The target was a PIN domain protein.

Target sequence: MSQNLFVDTNIFLYRVLKNIKDDPEDFARKKKIATKVTEFENIFISTQVVNEVSANLIKKANFKEVDIRRFTDSLYKHYQIIQIDYDVFLEASHLREKYYFSYWDSLIIASALKVNVELLYSEDMHHGLVVDNQLTIINPFEPSSKL

Starting antibody Fv, with VH and VL each numbered sequentially: VH: EVQLVQSGAEVKKPGASVKVSCKASGYTIGEYFHYWVRQAPGQGLEWIGEILAYLNILNFNEKFKSRATLTVDTSTSTAYLELSSLRSEDTAVYYCARSDGPPYWGQGTLVTVSS VL: DIQMTQSPSSLSASVGDRVTITCKASQNVSDEVAWFQQKPGKAPKGLIYSADNLASGVPSRFSGSGSGTDFTLTISSLQPEDFATYYCQQDYSSTWTFGQGTKVEIK

Predicted structure:
């Protein structure tokens, strides 16, 4: 029910962007899931997520800067925003060495580990992977995928 | 080939509970939101609540929140609505539906509450 | 909660007519609107999802449009089997709401 949850960029993108994909039924399903899971209490995101969503809104949704400022204010009001700092950069480097994550994924994972969250929702990472016996990565859109 | 098949009509007395089943076929029940709606005689549609079993997400219309229970049994591919403390105004046809893309509806279950 | 208001509440039309039903949301619901058809004694049947996507098996004379707060269901050439009540519904918020319905009667 109420659980500390770290959320990756593409979850927010399903919520905020219009469908431009060939499979409108699958997009509609994912958008609804994304909308509901981003309305949980105790959600954490990194400043990297803020950057990536904002960039996509400008590029793909024609957001003006006043809209971006309003969106940013809304994110900081509703979510716990984790700034990527020195400790996150170092932990992300160790994670890339140990797990072979991409550069950007490692920053998200390190941020989640920093705040002791046990769940990370992401479509693009390895569903079911447990990082450092602490953080489980879940793809919220693929419930039939098993570890 | 998506199908939602509901349990048969029920007659209940005030104060009782009713449990309506909705068996899904043609898809994995846990991947989709399922919602419950009722329609009193001569009235429009009224949303009761929704469930996504995979992530254990439950949302209710505040009117029903204290009396309604939504569950899904993934092993039998069946969604359930249980409504307790029934009153005569709960007389309605109860529908299950799958959301998230094309809406698929069950055939409806008439629940009659009378003394 | 988000209110969904349909217009008109009823209408009469002849076979072959173009019929337009509108639905207004009390706040922005993006494209998260579905349209249903219901005949007396029958379960609702989905017609349109995500504002403008035609459900499988639904005749092409049905179409949907709109975004934000204003949505439209159109029947381009009314047929005898289209006598029914039509509902819009939003699923944008955590609380789902339906329009009050529009009854379409054949002259």
């Amino acid at each position: 029910m109420s659980q500390n949850l770290f959320v990756d960029t593409n979850i927010f993108l399903y919520r905020v962007l219009k469908n431009i994909k060939d499979d409108p039924e699958d997009f509609a399903r994912k958008k609804k899931i994304a909308t509901k899971v981003t309305e949980f209490e105790n959600i954490f995101i990194s400043t990297q997520v803020v950057n990536e969503v904002s960039a996509n809104l400008i590029k793909k949704a024609n957001f003006k800067e006043v809209d971006i400022r309003r969106f940013t204010d809304s994110l900081y009001k509703h979510y716990q925003i984790i700034q990527i700092d020195y400790d996150v950069f170092l932990e992300a480097s160790h994670l890339r060495e140990k797990y072979y994550f991409s550069y950007w994924d490692s920053l998200i994972i390190a941020s989640a580990l920093k705040v002791n969250v046990e769940l990370l929702y992401s479509e693009d990472m390895h569903h079911g992977l447990v990082v450092d016996n602490q953080l489980t990565i879940i793809n919220p859109f693929e419930p039939s995928s098993k570890l | 080939e998506v199908q939602l098949v509901q349990s048969g009509a029920e007659v209940k007395k005030p104060g009782a509970s009713v449990k309506v089943s909705c068996k899904a076929s043609g898809y994995t029940i846990g991947e989709y939101f399922h919602y419950w709606v009722r329609q009193a005689p001569g009235q429009g549609l009224e949303w009761i609540g929704e469930i996504l079993a995979y992530l254990n997400i439950l949302n209710f219309n505040e009117k029903f929140k204290s009396r309604a229970t939504l569950t899904v049994d993934t092993s039998t591919s069946t969604a359930y609505l249980e409504l307790s403390s029934l009153r005569s105004e709960d007389t309605a046809v109860y529908y299950c539906a799958r959301s998230d893309g094309p809406p698929y509806w069950g055939q409806g279950t008439l629940v009659t509450v009378s003394s | 909660d988000i209110q969904m208001t349909q217009s008109p509440s009823s209408l009469s039309a002849s076979v072959g007519d173009r019929v337009t039903i509108t639905c207004k949301a009390s706040q922005n619901v993006s494209d998260e609107v579905a349209w249903f058809q219901q005949k007396p004694g029958k379960a609702p049947k989905g017609l349109i999802y995500s504002a403008d996507n035609l459900a499988s098996g639904v005749p092409s004379r049905f179409s949907g449009s709109g975004s934000g707060t204003d949505f439209t269901l159109t029947i381009s050439s009314l047929q005898p089997e289209d006598f029914a009540t039509y509902y819009c519904q939003q699923d944008y918020s955590s609380t789902w709401t339906f329009g009050q319905g529009t009854k379409v009667e054949i002259k």

All structures here were computed, so every effect on binding is a prediction, not a measurement.

## Step 1: VH 50 and 59, VL 50

Changing VH Glu50 to Lys, VH Asn59 to Val and VL Ser50 to Gln gave a far poorer predicted binder. In CDR-H2, Glu50 had formed salt bridges with target Lys32 and Lys36, while the other two residues made only glancing contact. The variant had no reliable pose. Repulsion between lysines was a plausible cause, though the charge reversal was not tested alone. The starting design remained the baseline.

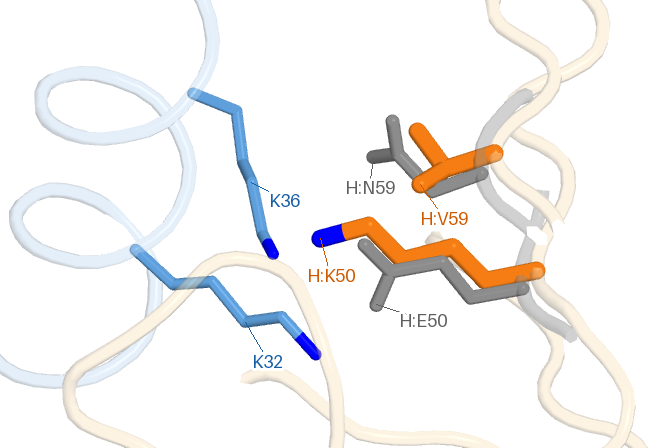
VH Glu50 to Lys and Asn59 to Val are overlaid on the baseline pose near target Lys32 and Lys36, with old side chains gray, new ones orange and target residues blue. Only one of the repeated predictions is pictured each time, with dashes for its possible hydrogen bonds; the text goes by what most predictions agree on, which may be fewer bonds.

## Step 2: VH 100, VL 32 and 96

VH Asp100 to Gln, VL Glu32 to Trp and VL Trp96 to Glu left predicted affinity about unchanged. The first two edits removed salt bridges to target Lys32 and Lys31, respectively. However, VL Glu96 made a new bridge to target Lys32, and VL Trp32 lay against target Lys31, Lys32 and Thr35. Gains and losses apparently balanced, and the baseline stood.

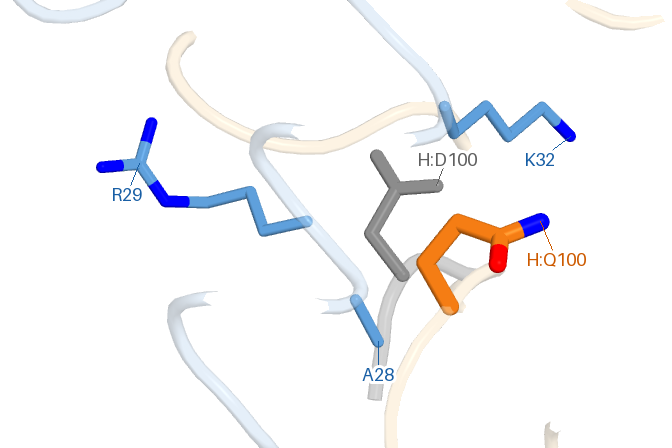
VH Asp100 to Gln is shown with target Ala28, Arg29 and Lys32.

## Step 3: VH 55

VH Leu55 to Ser, in CDR-H2, ranked far worse. Leucine had rested against target Pro140, and the serine variant could not be placed with confidence. A small polar side chain probably could not replace that hydrophobic contact.

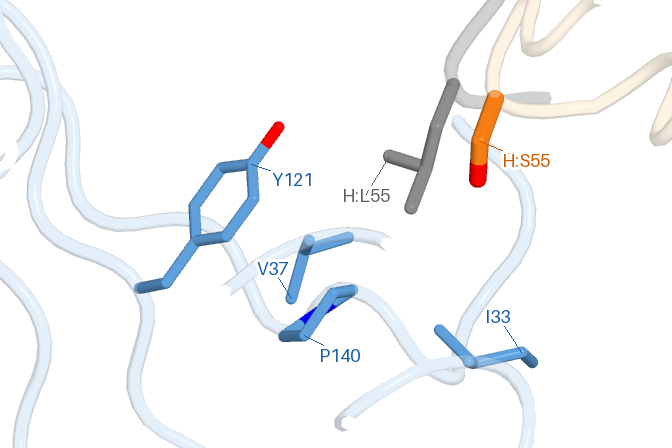
VH Leu55 to Ser is shown with target Ile33, Val37, Tyr121 and Pro140.

## Step 4: VH 55, VL 93 and 96

For VH Leu55 to Trp with VL Ser93 to Glu and Trp96 to Glu, the predicted effect was strongly negative. The original residues had contacted target Pro140, Lys36 and Lys32, respectively, and no dependable pose remained. VL Glu96 had been tolerated in step 2, so suspicion fell on the bulky tryptophan or the second acid in CDR-L3.

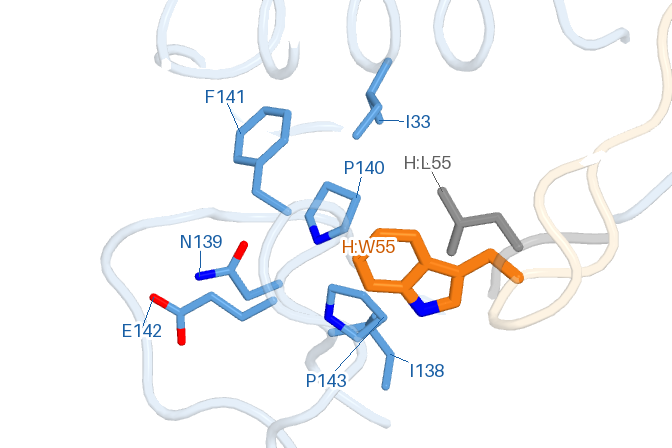
VH Leu55 to Trp is overlaid on the baseline pose near target Ile33, Pro140 and Pro143.

## Step 5: VL 49

After the framework edit VL Tyr49 to Gly, predicted affinity was lower. The ring had covered target Pro24 and Glu25, whereas glycine made no lasting contact. Elsewhere, VH Asp100 lost its salt bridge to target Lys32 and VH Arg98 gained one to target Glu25, a rearrangement that apparently did not make up for the missing ring.

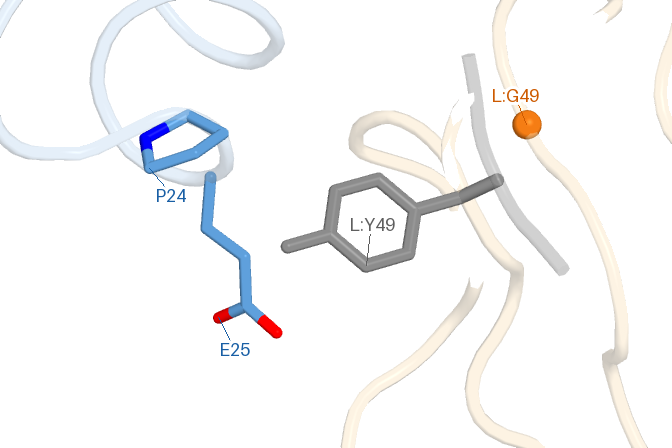
VL Tyr49 to Gly is shown with target Pro24 and Glu25.

## Step 6: VH 31, 54 and 103

Together, VH Glu31 to Asp, Tyr54 to Arg and Pro103 to Ser ranked worse. In CDR-H1, Asp31 added hydrogen bonds to target Ser144. In CDR-H2, arginine traded tyrosine's packing against target Pro140, Glu142 and Pro143 for a hydrogen bond to the Pro140 backbone, possibly a costly exchange. VH 103 had no steady target contact in either form.

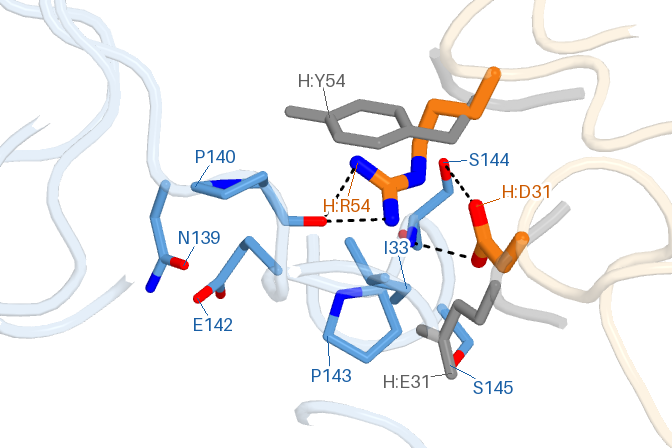
VH Tyr54 to Arg and Glu31 to Asp are shown with target Pro140, Glu142, Pro143 and Ser144.

## Step 7: VH 31 and 54, VL 94

VH Glu31 to Val, VH Tyr54 to Ile and VL Ser94 to Thr produced a much poorer predicted binder. Both original VH residues had leaned on target Pro143, while VL Ser94 only grazed the target. Disturbing that shared patch may have mattered, but there was no trustworthy pose to confirm it.

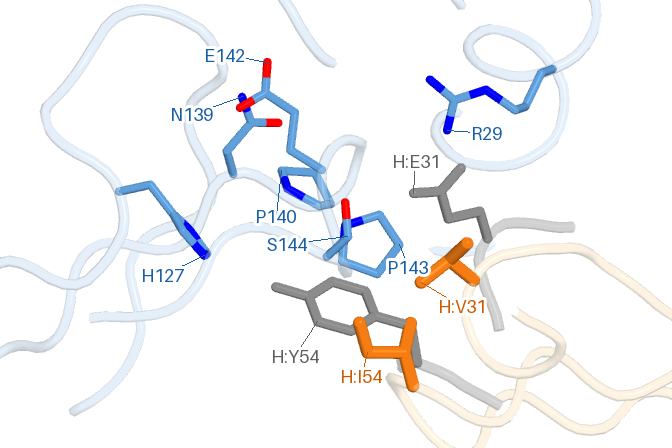
VH Tyr54 to Ile and Glu31 to Val are overlaid on the baseline pose near target Pro140, Glu142 and Pro143.

## Step 8: VH 32 and 54, VL 31

With VH Tyr32 to Val, VH Tyr54 to Pro and VL Asp31 to Ala, predicted affinity was far lower. The edits removed the rings that had met target Arg29 and the Pro140 loop, plus an acid paired with target Lys31. No convincing pose emerged, and any of these losses could have contributed.

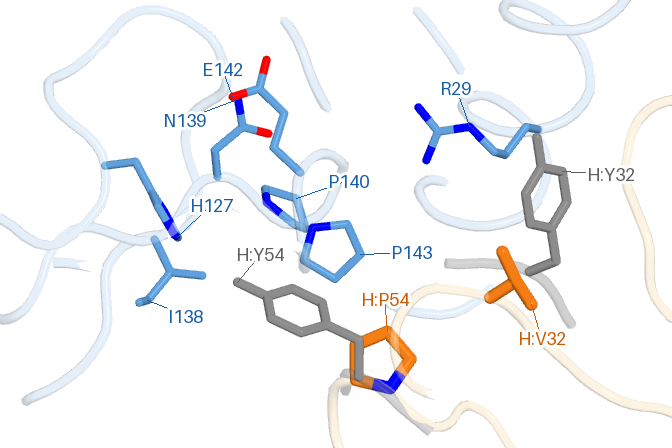
VH Tyr54 to Pro and Tyr32 to Val are overlaid on the baseline pose near target Arg29, Pro140 and Pro143.

## Step 9: VH 54

On its own, VH Tyr54 to Arg ranked far worse. The ring's packing against the target's Pro140 loop gave way to an uncertain pose, suggesting that a long, charged side chain suited this spot poorly. The milder loss in step 6 implied that the accompanying edits had partly compensated.

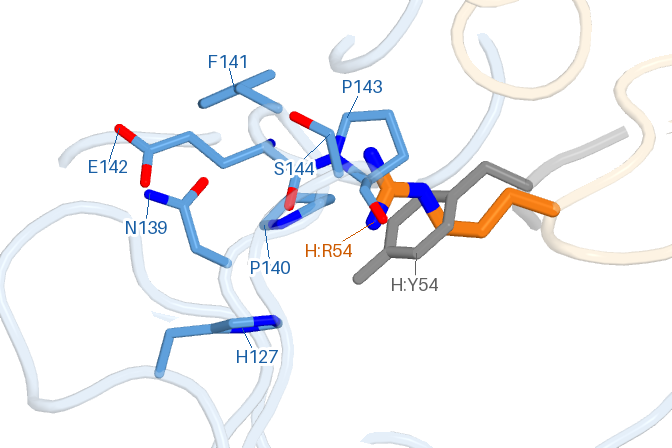
VH Tyr54 to Arg is overlaid on the baseline pose near target Pro140, Glu142 and Pro143.

## Step 10: VH 54, VL 53 and 96

VH Tyr54 to Gly, VL Asn53 to Tyr and VL Trp96 to Tyr gave a better predicted binder, which became the baseline. Glycine only brushed target Pro143, but neighboring VH Leu55 now packed against it. In CDR-L2, Tyr53 turned a marginal contact with target Pro24 into packing and hydrogen-bonded to the backbone of target Asn19. In CDR-L3, Tyr96 kept a ring against target Lys32 and added a hydrogen bond to it. Together these gains seemed to outweigh the losses, which included the salt bridge from VL Asp31 to target Lys31.

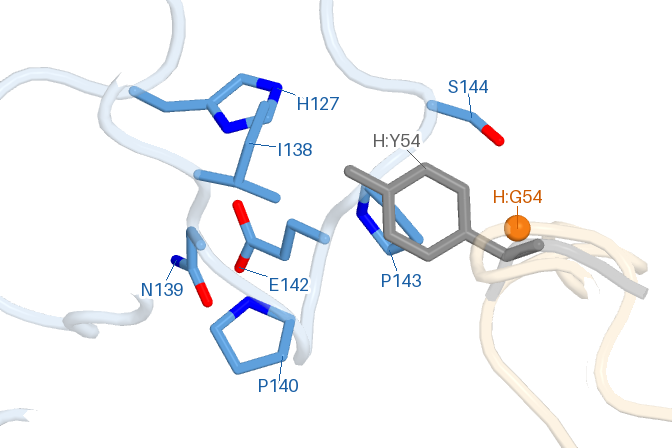
VH Tyr54 to Gly is shown with target Pro140, Glu142 and Pro143.

## Step 11: VH 55

VH Leu55 to Met had a negative predicted effect. Methionine kept contact with target Tyr121 and Pro140 but exchanged Pro143 for Ile138. Since both side chains are hydrophobic, leucine's branched shape probably mattered too.

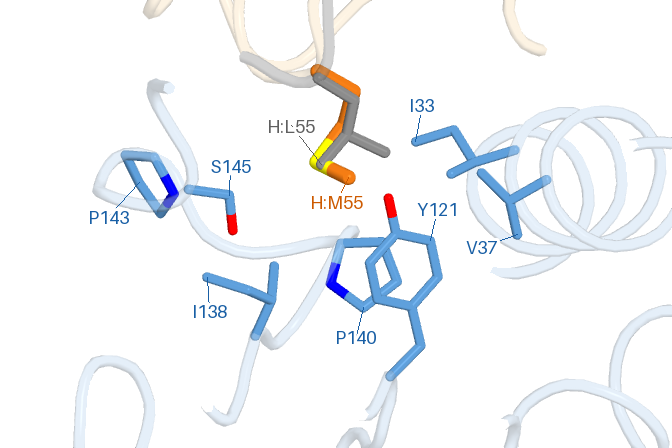
VH Leu55 to Met is shown with target Tyr121, Ile138, Pro140 and Pro143.

## Step 12: VH 54, VL 49 and 56

The combination of VH Gly54 to Phe, VL Tyr49 to Trp and VL Ser56 to Asn ranked worse. VH Phe54 settled against target Pro143 while VH Leu55 lost that contact, hinting at competition between neighbors. VL Trp49 reached target Pro24 and Glu25 as well as Ala28, and VL Asn56 made no stable contact. Broader packing by larger rings did not ensure a better prediction.

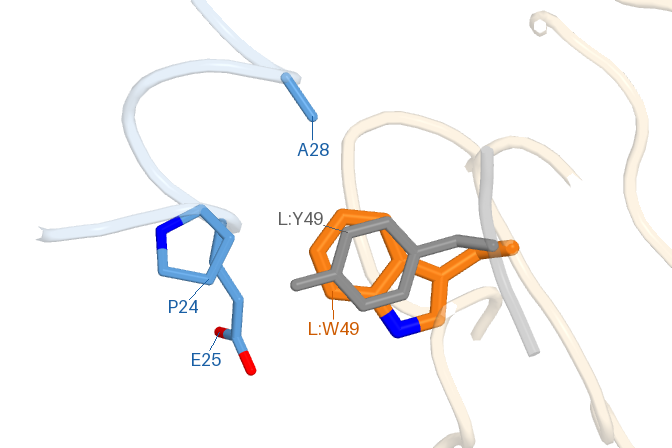
VL Tyr49 to Trp is shown with target Pro24, Glu25 and Ala28.

## Step 13: VH 33, VL 49 and 50

After VH Phe33 to Trp, VL Tyr49 to Phe and VL Ser50 to Val, predicted affinity was much lower. In CDR-H1, Phe33 had nestled against target Lys32, Ile33 and Lys36, and both VL residues had sat by target Ala28. Tryptophan may have crowded the helix, though without a reliable pose the cause stayed unresolved.

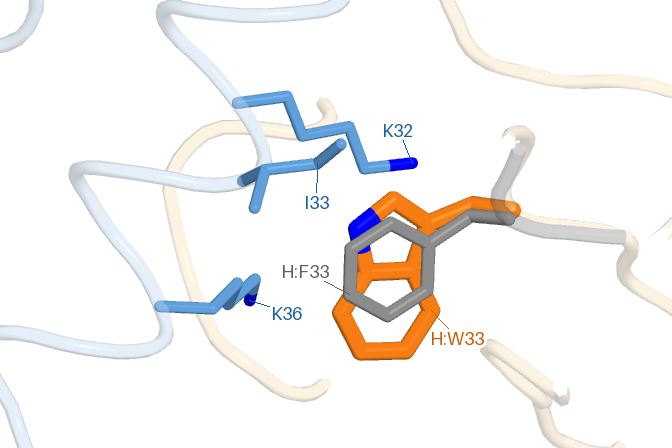
VH Phe33 to Trp is shown with target Lys32, Ile33 and Lys36.

## Step 14: VH 54 and 55, VL 56

VH Gly54 to Leu, VH Leu55 to Gly and VL Ser56 to Ile made a far poorer predicted binder. The side chain that had met target Tyr121, Pro140 and Pro143 was gone, and the complex could not be modeled confidently. Leucine one position earlier was apparently no substitute, although the peripheral VL edit could also have contributed.

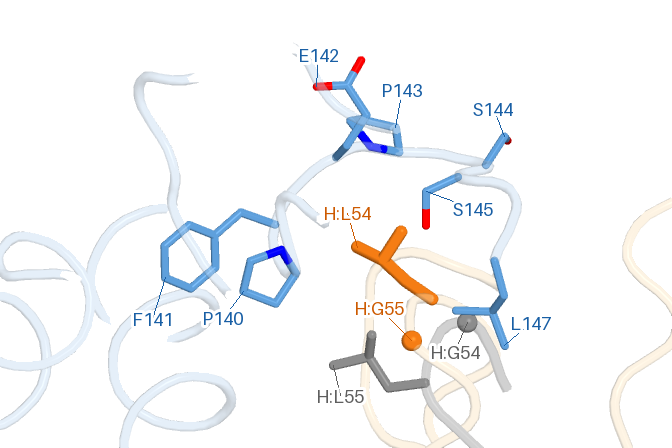
VH Gly54 to Leu and Leu55 to Gly are shown with target Pro140, Glu142 and Pro143.

## Step 15: VH 31, 100 and 102

For VH Glu31 to Asp, Asp100 to Gly and Pro102 to Gln, the predicted effect was positive, and all three joined the baseline. As in step 6, VH Asp31 hydrogen-bonded to target Ser144, here despite the nearby like charge of target Glu142. In CDR-H3, Gly100 gave up packing against target Arg29, while Gln102 kept contact with target Glu25. VH Ser99 lost its hydrogen bond to target Lys32, but salt bridges formed from VH Arg98 to target Glu25 and from VL Asp31 to target Lys31. The benefit may thus have been partly indirect, and no single edit could be credited.

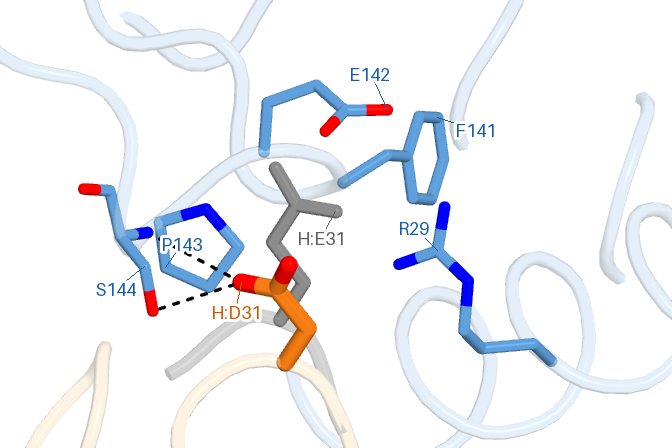
VH Glu31 to Asp is shown with target Arg29, Glu142 and Ser144.

## Step 16: VL 32

With VL Glu32 to Met, in CDR-L1, predicted affinity was higher, and the edit was kept. In the baseline, glutamate had touched target Lys31 without its original salt bridge. Methionine spanned target Lys31, Lys32 and Thr35, probably because its flexible, nonpolar side chain suited the lysines' hydrocarbon stems.

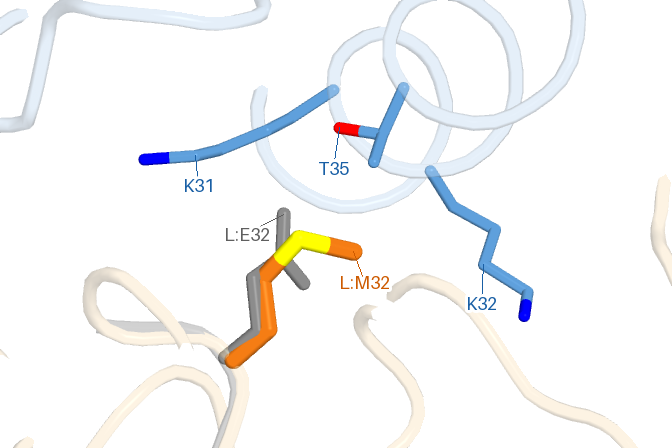
VL Glu32 to Met is shown with target Lys31, Lys32 and Thr35.

## The final design

The best design came from step 16 and ranked far better than the start. It carried VH Asp31, Gly54, Gly100 and Gln102, with VL Met32, Tyr53 and Tyr96, and its interface was modeled with confidence.

Final sequence: VH: EVQLVQSGAEVKKPGASVKVSCKASGYTIGDYFHYWVRQAPGQGLEWIGEILAGLNILNFNEKFKSRATLTVDTSTSTAYLELSSLRSEDTAVYYCARSGGQPYWGQGTLVTVSS VL: DIQMTQSPSSLSASVGDRVTITCKASQNVSDMVAWFQQKPGKAPKGLIYSADYLASGVPSRFSGSGSGTDFTLTISSLQPEDFATYYCQQDYSSTYTFGQGTKVEIK

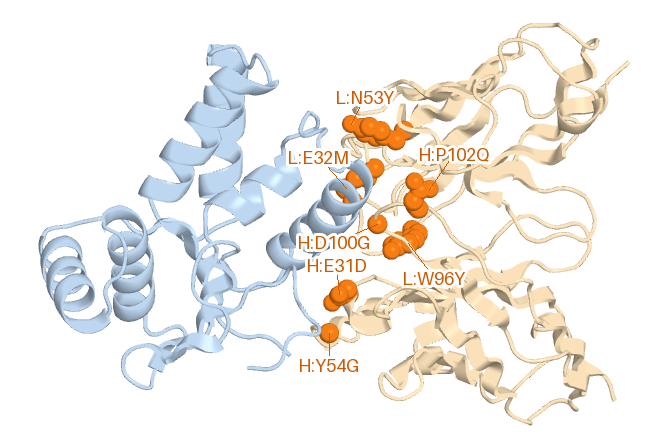
The final complex is shown with the target pale blue, the binder pale orange and side chains that differ from the start as orange spheres.

Along the target helix bearing Lys31, Lys32 and Lys36, the predictions favored acids for the charged tips and nonpolar surfaces for the stems. VH Glu50 and VL Asp31 supplied the salt bridges, while VH Phe33, VL Met32 and VL Tyr96 supplied packing. Near target Pro24 and Glu25, the favored design had tyrosines at VL 49 and 53 and a positive charge at VH Arg98.

At the target loop from Pro140 to Ser144, the clearest preference was for leucine at VH 55, where every variant with a replacement ranked worse. Glycine at VH 54 and a short hydrogen-bonding acid at VH 31 fitted alongside it, though each was favored only within a group of edits. The predictions argued against replacing VH Leu55, putting arginine at VH 54 or removing the ring at VL 49, and less directly against reversing the charge at VH 50 or enlarging VH Phe33.